# Designing a nanobody against an RNA-binding protein from Bacteria division TA06

Target, an RNA-binding protein from Bacteria division TA06, possibly a single domain of it: MMSPEHIRAILERVVKGLDLERGMREQGAVLSWDEVVGERVACCTRAVAIRRSVLFVEVESSAWMHELVFLKPMIVKRLNERLGAGTVRDIVFSVVKRSWTGEGVNRV

Starting nanobody (VHH), numbered sequentially like the target: QVQLVESGGGLVRTGGSLRLSCAASGSTSDILYMKWYRQAPGLQREWIATIKSDGSTTYASSVEGRFTGSRENEETVYLYLNNLEPEDTAVYYCEVVLEEGFRSYWGQGTQVTVSS

In silico complex, binder last:
């Protein structure tokens, strides 16, 4: 029969491994954004971070924010199909004033 | 590939009405939604309406209550322009957005001119 201290050590190791694996999958969402959303969307957006399964995306304009709200369920589905179920729970969009020089300069 | 053709524009007096149509052809099986925009000379293109594949629609606040979008079928949508004002004078464009890559195609536009 394993001691409580031995059981605790095993659980801590497993939790650390699961946390690291999930963190890697979550960072995949930031890295995969451009490919998932395609060139048209990617040129006017930037995935910047993921925290607690919420992907944060900067967008060029309010017009893009409104369109991406319509696309959000499909984008979440495609991200999770690529990265693993439940990796992304939601996406939050923010309009950011900046020079947009990503993959292209085309706008809506 | 998808080709879009808008039609139904023209000259109308203030208070008048028009029906615009947008017809998509080609590889149309993956259409997510079709959108209406307009562009007056010297201004940026303005989003007006989105018509989803299930027929549901949303509108810009500038036209809500006066303009109505509808879907005839998977490839054809209408925009009913009512109570037109001179400020509605513009070229009206249709855009289709596809599932694949969220790729979009645009029509050439149809001119709407509202006289006082």
């Amino acid at each position: 029969m394993m001691s409580p201290e031995h059981i605790r050590a095993i659980l801590e190791r497993v939790v650390k491994g699961l946390d690291l694996e999930r963190g890697m999958r979550e960072q995949g969402a930031v890295l995969s954004w451009d490919e998932v959303v395609g060139e048209r969307v990617a040129c006017c957006t930037r995935a910047v971070a993921i925290r607690r399964s919420v992907l944060f995306v900067e967008v060029e304009s309010s017009a893009w924010m409104h369109e991406l709200v319509f696309l959000k369920p499909m984008i979440v589905k495609r991200l999770n199909e690529r990265l693993g179920a439940g990796t992304v729970r939601d996406i939050v969009f923010s309009v950011v004033k900046r020079s947009w020089t990503g993959e292209g300069v085309n706008r809506v | 590939q998808v080709q879009l053709v808008e039609s139904g524009g023209g000259l109308v007096r203030t208070g008048g009405s028009l029906r615009l149509s947008c017809a998509a052809s080609g590889s149309t099986s993956d259409i997510l939604y079709m959108k209406w925009y307009r562009q007056a000379p010297g201004l940026q293109r303005e989003w007006i309406a989105t018509i989803k594949s299930d027929g549901s629609t949303t509108y810009a606040s500038s036209v809500e209550g006066r303009f109505t979008g509808s879907r005839e079928n998977e490839e054809t949508v209408y925009l009913y322009l009512n109570n037109l004002e001179p400020e509605d004078t513009a070229v009206y464009y249709c855009e289709v957005v596809l599932e694949e890559g969220f790729r979009s195609y645009w029509g050439q536009g149809t001119q709407v001119t509202v006289s006082s």

All structures and binding effects here are model predictions, and experiments might show something different.

## Around target Glu67 and Phe70

Provided p.Tyr33Leu is present, the binder's hold on the target is predicted to tighten relative to the starting design. In the binder's CDR1, Tyr33 hydrogen-bonds to target Glu67 and lies against Glu67 and Leu71. Leucine gives up that bond and rests on Glu67 and Phe70, while binder Thr50 and Thr58 lose touch with Phe70. Nonpolar contact seems to be worth more here than the hydroxyl. This variant becomes the reference.

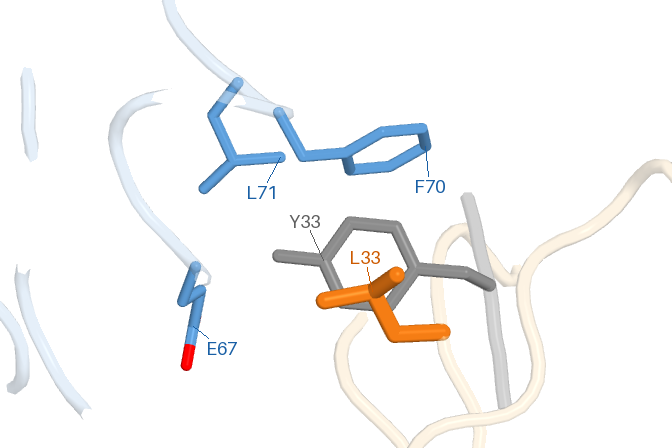
Close-up of p.Tyr33Leu beside target Glu67, Phe70 and Leu71, with the old side chain gray, the new one orange and target residues blue. Dashes in these pictures mark polar contacts in a single prediction; the description keeps to bonds found in a majority of the models.

The p.Lys35Arg + p.Lys52Arg variant's predicted binding falls far short of the reference. Binder Lys35 forms a salt bridge with target Glu67 but also sits near positively charged Arg40, and Lys52 leans on Phe70. The variant has no reliable placement on the target. Both charges are preserved, so shape may be the issue, though neither mutation can be singled out.

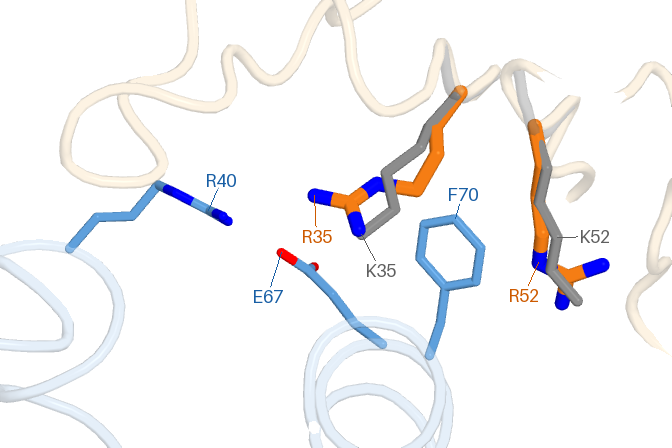
p.Lys35Arg + p.Lys52Arg overlaid on the reference pose, with target Arg40, Glu67 and Phe70.

## CDR3 and its nonpolar contacts

The likely effect of p.Glu99Asp + p.Gly101Leu + p.Phe102Trp + p.Ser104Trp is that binding gets much weaker. In the reference, binder Phe102 nestles among target Val37, Leu71, Met74, Ile75 and Arg78. Binder Glu99 pairs with Arg78, Gly101 grazes the target, and Ser104 meets Arg40. Shortening the acid while enlarging its neighbors may spoil this fit, but the model settles on no pose that could confirm it.

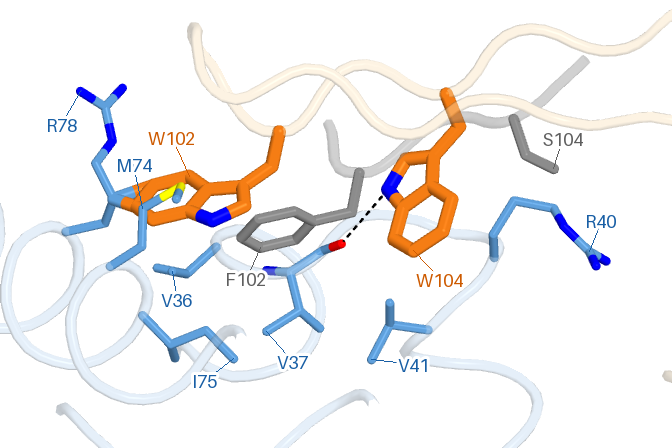
The p.Phe102Trp and p.Ser104Trp mutations near target Val37, Arg40, Met74, Ile75 and Arg78.

In a word, the prediction for p.Asp54Thr + p.Val97Leu is better, and by a wide margin. In CDR2, Asp54 has no consistent partner, whereas threonine reaches target Phe70. In CDR3, leucine keeps valine's contact with target Arg40. Elsewhere, binder Tyr37 gains a hydrogen bond to Arg40, Leu32 meets Leu71, and Lys35 settles against Glu67, while Phe102 loses its Leu71 contact and its backbone bond to Arg40. Added nonpolar surface plausibly helps, and both mutations pass into the new reference.

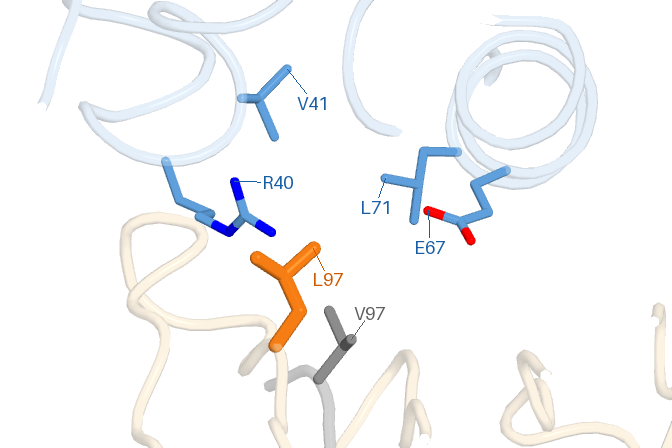
The p.Val97Leu mutation with target Arg40, Val41, Glu67 and Leu71.

## The charged pair, target Glu67 and Arg40

Flag on p.Leu33Tyr: possible large loss of affinity in the prediction. Restoring the binder's original tyrosine removes leucine's packing on target Glu67 and Phe70, and no dependable pose emerges. The drop is bigger than the earlier gain from leucine, which suggests that the adjusted interface has less tolerance for a long, polar-tipped ring.

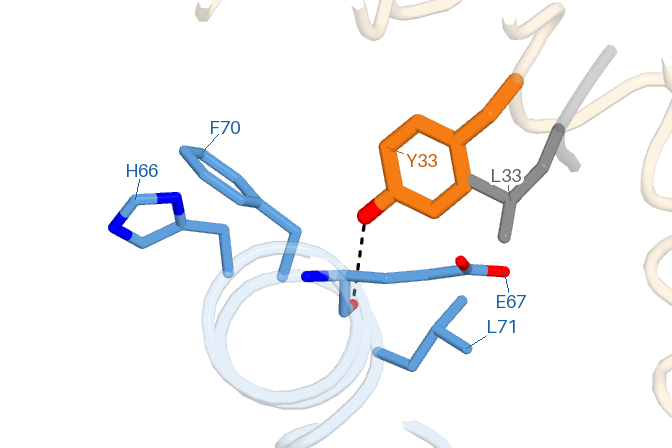
p.Leu33Tyr beside target His66, Glu67, Phe70 and Leu71.

For p.Thr50Ser + p.Ser104Ile, the computed call is far worse. Binder Thr50 now both hydrogen-bonds to target Glu67 and presses against it. Serine keeps the hydroxyl but lacks the methyl group, while isoleucine puts a branched, greasy side chain where Ser104 meets target Arg40. Either could be costly, and the variant's position is too uncertain to say more.

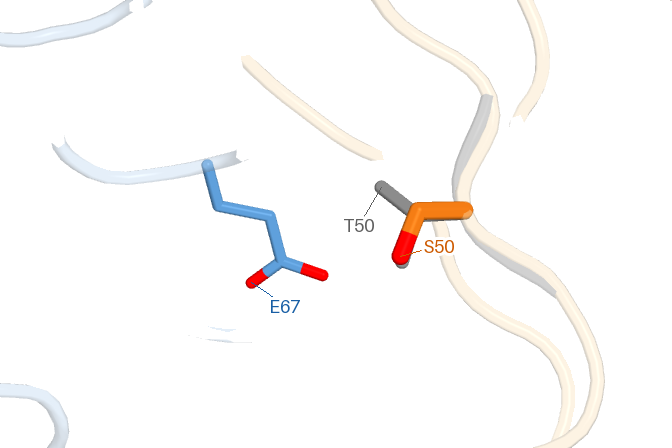
The p.Thr50Ser mutation overlaid on the reference pose, next to target Glu67.

With p.Ser53Leu + p.Glu95Asp present, the binder's hold is expected to loosen sharply. Binder Ser53 only brushes target Phe70, but Glu95 lies along target Arg40 and forms a salt bridge with it. Aspartate is one carbon shorter and may not span that gap. With no trustworthy pose, an effect of the leucine is just as hard to exclude.

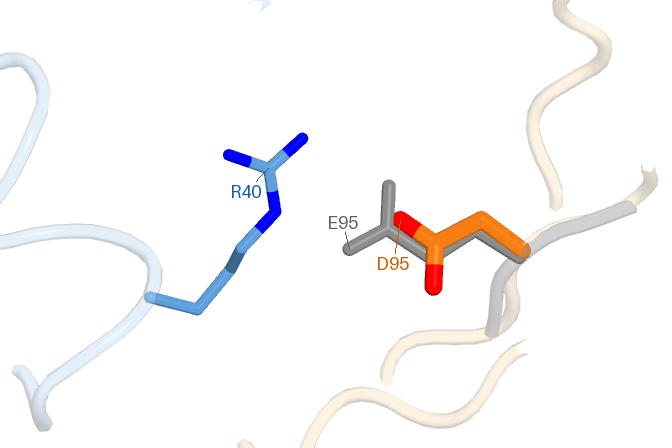
The p.Glu95Asp mutation overlaid on the reference pose, next to target Arg40.

The p.Lys35Ile + p.Thr54Glu + p.Glu99Ile + p.Ser104Trp variant greatly underperforms the reference in predicted binding, and the model cannot place it with any certainty. It removes the binder's Lys35 salt bridge to target Glu67, puts a charge beside Phe70, replaces the glutamate lying on Met74, and adds bulk near Arg40. Any relief from removing Lys35's charge near Arg40 appears to be outweighed.

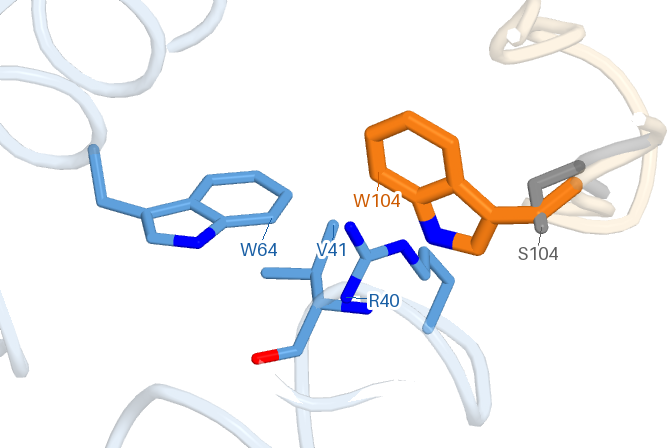
The p.Ser104Trp mutation overlaid on the reference pose, with target Arg40, Val41 and Trp64.

## Aromatic rings on both sides

The expected effect of p.Thr50Ser + p.Lys52Arg + p.Phe102Tyr + p.Ser104Ala is much weaker binding. Each swap looks mild, yet each alters a binder residue in contact with the target: Thr50 with Glu67, Lys52 with Phe70, Ser104 with Arg40, and Phe102 with Val37, Met74, Ile75 and Arg78. A tyrosine hydroxyl may sit poorly in those largely nonpolar surroundings, although no firm pose is available to check.

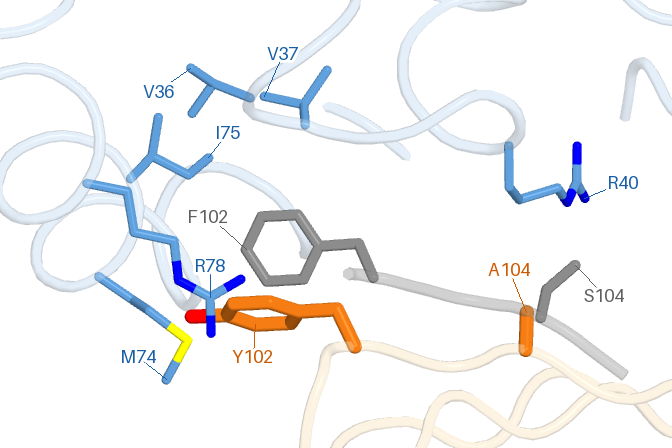
The p.Phe102Tyr and p.Ser104Ala mutations overlaid on the reference pose, with target Val37, Arg40, Met74, Ile75 and Arg78.

Summed up in a word, the prediction for p.Leu33Phe + p.Lys52Phe is neutral. Binder Phe33 adds target Trp64 and Leu71 to leucine's partners, and Phe52 adds His66 and Glu67 to lysine's contact with Phe70. Neighboring binder residues shift too: Leu32 trades Leu71 for Phe70, Thr58 reaches His66, Leu97 reaches Leu71, and Thr54 leaves Phe70. The gains and losses may cancel, so a broader footprint need not be a better one. The reference is unchanged.

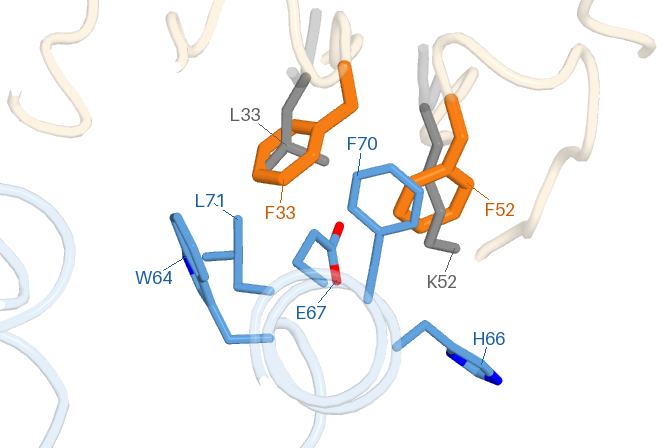
p.Leu33Phe + p.Lys52Phe against target Trp64, His66, Glu67, Phe70 and Leu71.

Flag on p.Phe102Thr: a large predicted loss of affinity. The binder's phenylalanine sits among target Val37, Met74, Ile75 and the long side chain of Arg78. With threonine, the nanobody adopts a different pose, and residue 102 merely skims target Val48, Ala49, Arg51 and Arg107. Because this mutation comes alone, it is good evidence that the ring anchors the modelled binding mode.

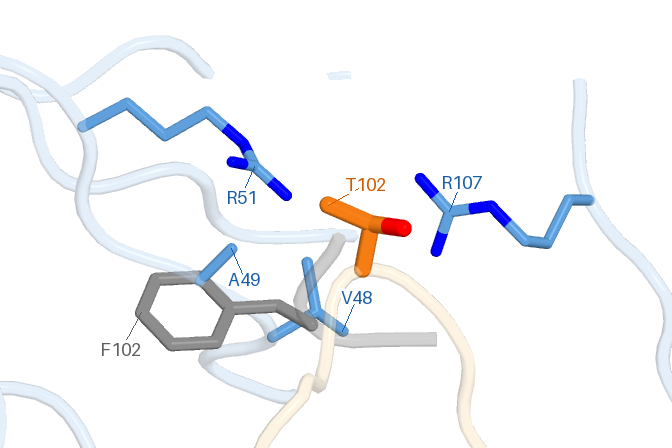
p.Phe102Thr with target Val48, Ala49, Arg51 and Arg107, the reference binder overlaid on the variant's pose.

For p.Leu33Gln + p.Thr50Ser + p.Lys52Gly + p.Phe102Asn, the model's call is far worse, with no clear docking position. The binder loses nonpolar surface against target Glu67 and Phe70, and a small amide replaces the ring beside Met74 and Ile75. The threonine result suggests that losing Phe102 could be enough by itself.

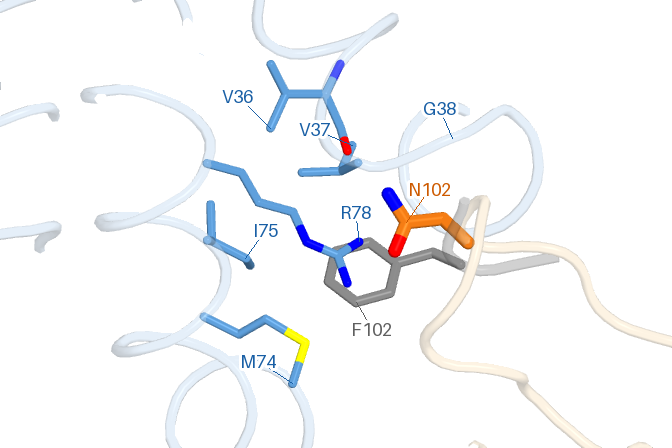
The p.Phe102Asn mutation overlaid on the reference pose, with target Val37, Met74, Ile75 and Arg78.

## The flank at target Arg40

When p.Leu97Tyr + p.Ser104Thr is present, the binder's predicted hold loosens greatly. Binder Leu97 and Ser104 both rest against target Arg40, and both replacements are larger. Crowding around the arginine, which also serves binder Glu95 and Tyr37, is a reasonable guess, but the variant yields no convincing pose.

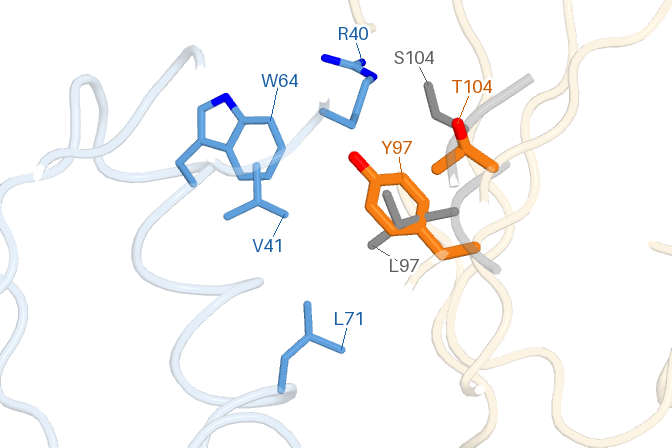
p.Leu97Tyr + p.Ser104Thr near target Arg40, Val41, Trp64 and Leu71.

The p.Lys35Glu + p.Glu95Asp + p.Gly101Arg + p.Phe102Tyr variant's modelled binding trails the reference badly, and its placement is unresolved. On the reference geometry, binder Glu35 would face the like charge of target Glu67, and Arg101 would approach target Arg78. The variant also shortens the acid paired with Arg40 and adds a hydroxyl to the anchoring ring, so several explanations compete.

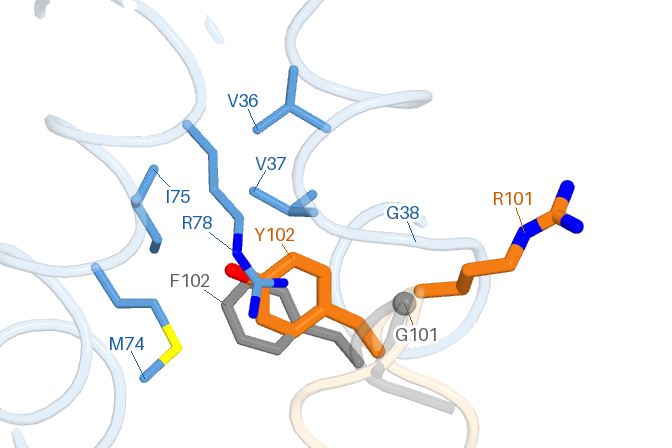
The p.Phe102Tyr and p.Gly101Arg mutations overlaid on the reference pose, with target Val37, Gly38, Met74, Ile75 and Arg78.

## CDR1 and CDR2 along target His66, Glu67 and Phe70

The likely effect of p.Met34Phe + p.Lys52Arg + p.Ser53Tyr + p.Thr58Leu is that binding gets stronger. Binder Arg52 keeps lysine's contact with target Phe70 and adds a salt bridge to Glu67, while Lys35 lets go of Glu67. Tyr53 lies against Phe70, which serine scarcely reached, and Leu58 makes a new contact with His66. Residue 34 has no stable target contact before or after.

Fuller coverage of this helical surface probably helps, though the credit cannot be divided. Arg52 also appears in two much weaker variants, so its companions evidently matter. All four mutations enter the reference.

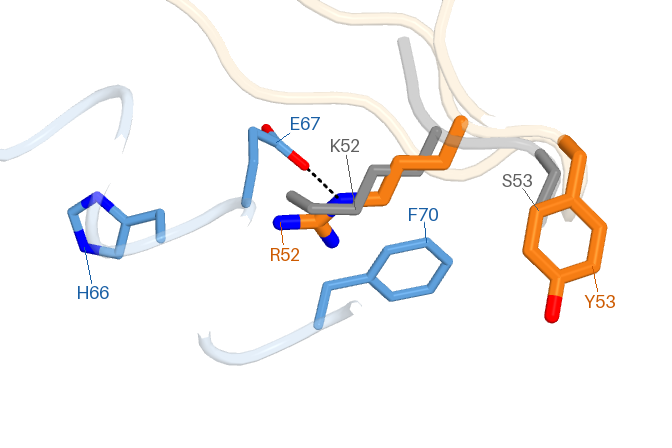
The p.Lys52Arg and p.Ser53Tyr mutations against target His66, Glu67 and Phe70.

A one-word summary of the prediction for p.Leu33Glu is worse, and heavily so. Binder Leu33 sits against target Glu67 and Phe70, so glutamate would bring a negative charge up to another acid and an aromatic ring. No credible pose results. This fits a preference for nonpolar side chains here, given that tyrosine fares poorly and phenylalanine, alongside Phe52, is tolerated.

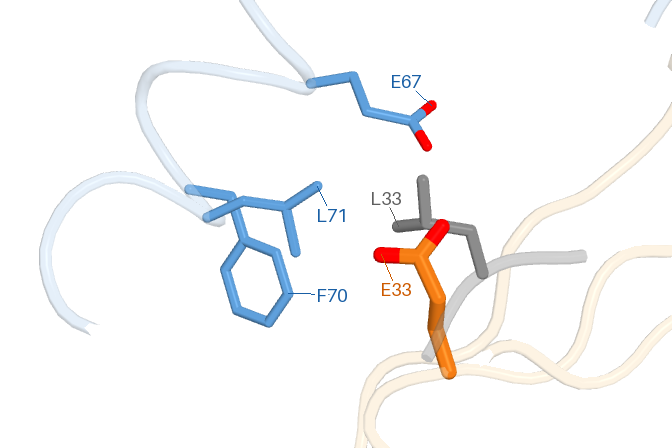
p.Leu33Glu beside target Glu67, Phe70 and Leu71.

Flag on p.Thr50Tyr + p.Arg52Ala + p.Leu97Ala + p.Ser104Asn: a steep drop in computed affinity. The alanines remove the binder's salt bridge to target Glu67 and trim its packing on Phe70 and Arg40. Tyrosine and asparagine add bulk where small hydroxyl side chains meet Glu67 and Arg40. The model finds no well-defined complex, leaving the individual costs unknown.

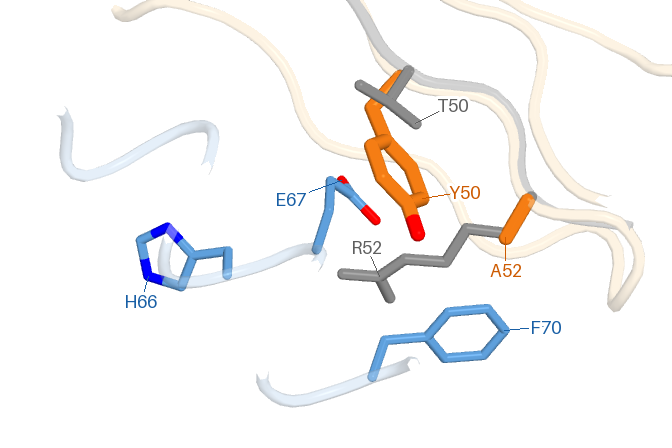
The p.Thr50Tyr and p.Arg52Ala mutations overlaid on the reference pose, with target His66, Glu67 and Phe70.

For p.Thr54Ser, the predicted call is far worse. Binder Thr54 touches target Phe70, whereas serine holds no lasting contact with the target. The two differ only by a methyl group, so that group probably supplies the packing, although one small contact does not fully explain so large a drop. Threonine stays.

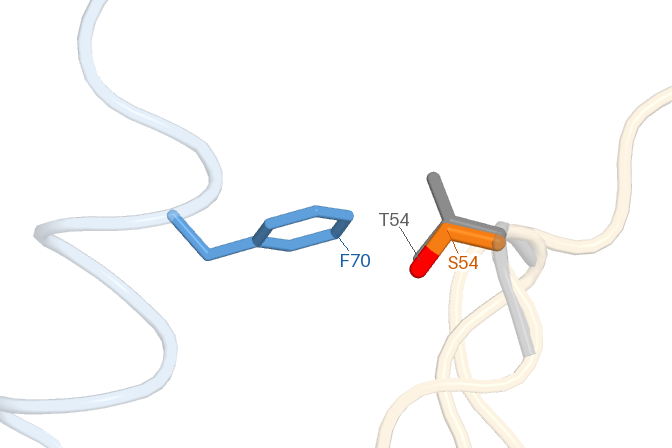
p.Thr54Ser beside target Phe70.

## The interface as a whole

The best design carries p.Tyr33Leu + p.Met34Phe + p.Lys52Arg + p.Ser53Tyr + p.Asp54Thr + p.Thr58Leu + p.Val97Leu. It is predicted to bind far better than the starting nanobody, and its interface is modelled with confidence.

Its sequence is: QVQLVESGGGLVRTGGSLRLSCAASGSTSDILLFKWYRQAPGLQREWIATIRYTGSTLYASSVEGRFTGSRENEETVYLYLNNLEPEDTAVYYCEVLLEEGFRSYWGQGTQVTVSS

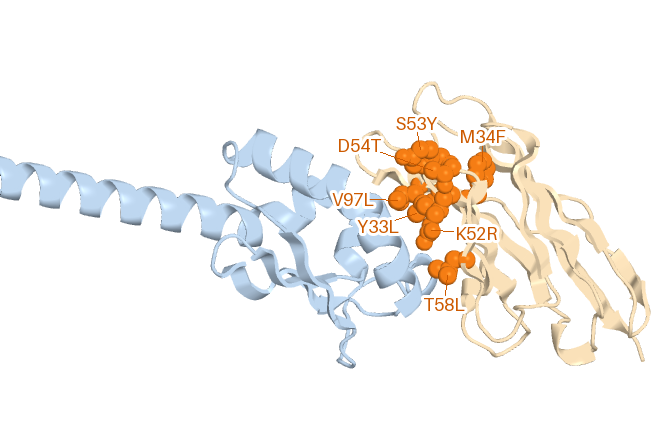
The whole final complex, with the target pale blue, the binder pale orange and side chains that differ from the start as orange spheres.

The predictions favor a large nonpolar anchor at binder position 102, where phenylalanine fits among target Val37, Val41, Leu71, Met74, Ile75 and Arg78. Binder Leu32 and Glu99 border it on Met74, with Glu99 also making a backbone hydrogen bond to Arg78. They likewise favor covering target Phe70 with binder Leu33, Arg52, Tyr53 and Thr54, and His66 with Leu58. Single mutations directly support Phe102, Leu33 and Thr54, while the case for the others rests on contacts and combined changes.

The target's charged residues appear to want partners of the right reach. Glu67 takes a hydrogen bond from binder Thr50 and a salt bridge from Arg52. Arg40 takes a salt bridge from binder Glu95 and a hydrogen bond from Tyr37, with Leu97 and Ser104 alongside.

The predictions disfavor a small polar residue at binder position 102, an acid or tyrosine at 33, and loss of the methyl group at 54. Every variant that alters Lys35, Thr50, Glu95 or Ser104 is also predicted to bind much more weakly, but always in company with other mutations, so changes there call for caution and are best tested one at a time.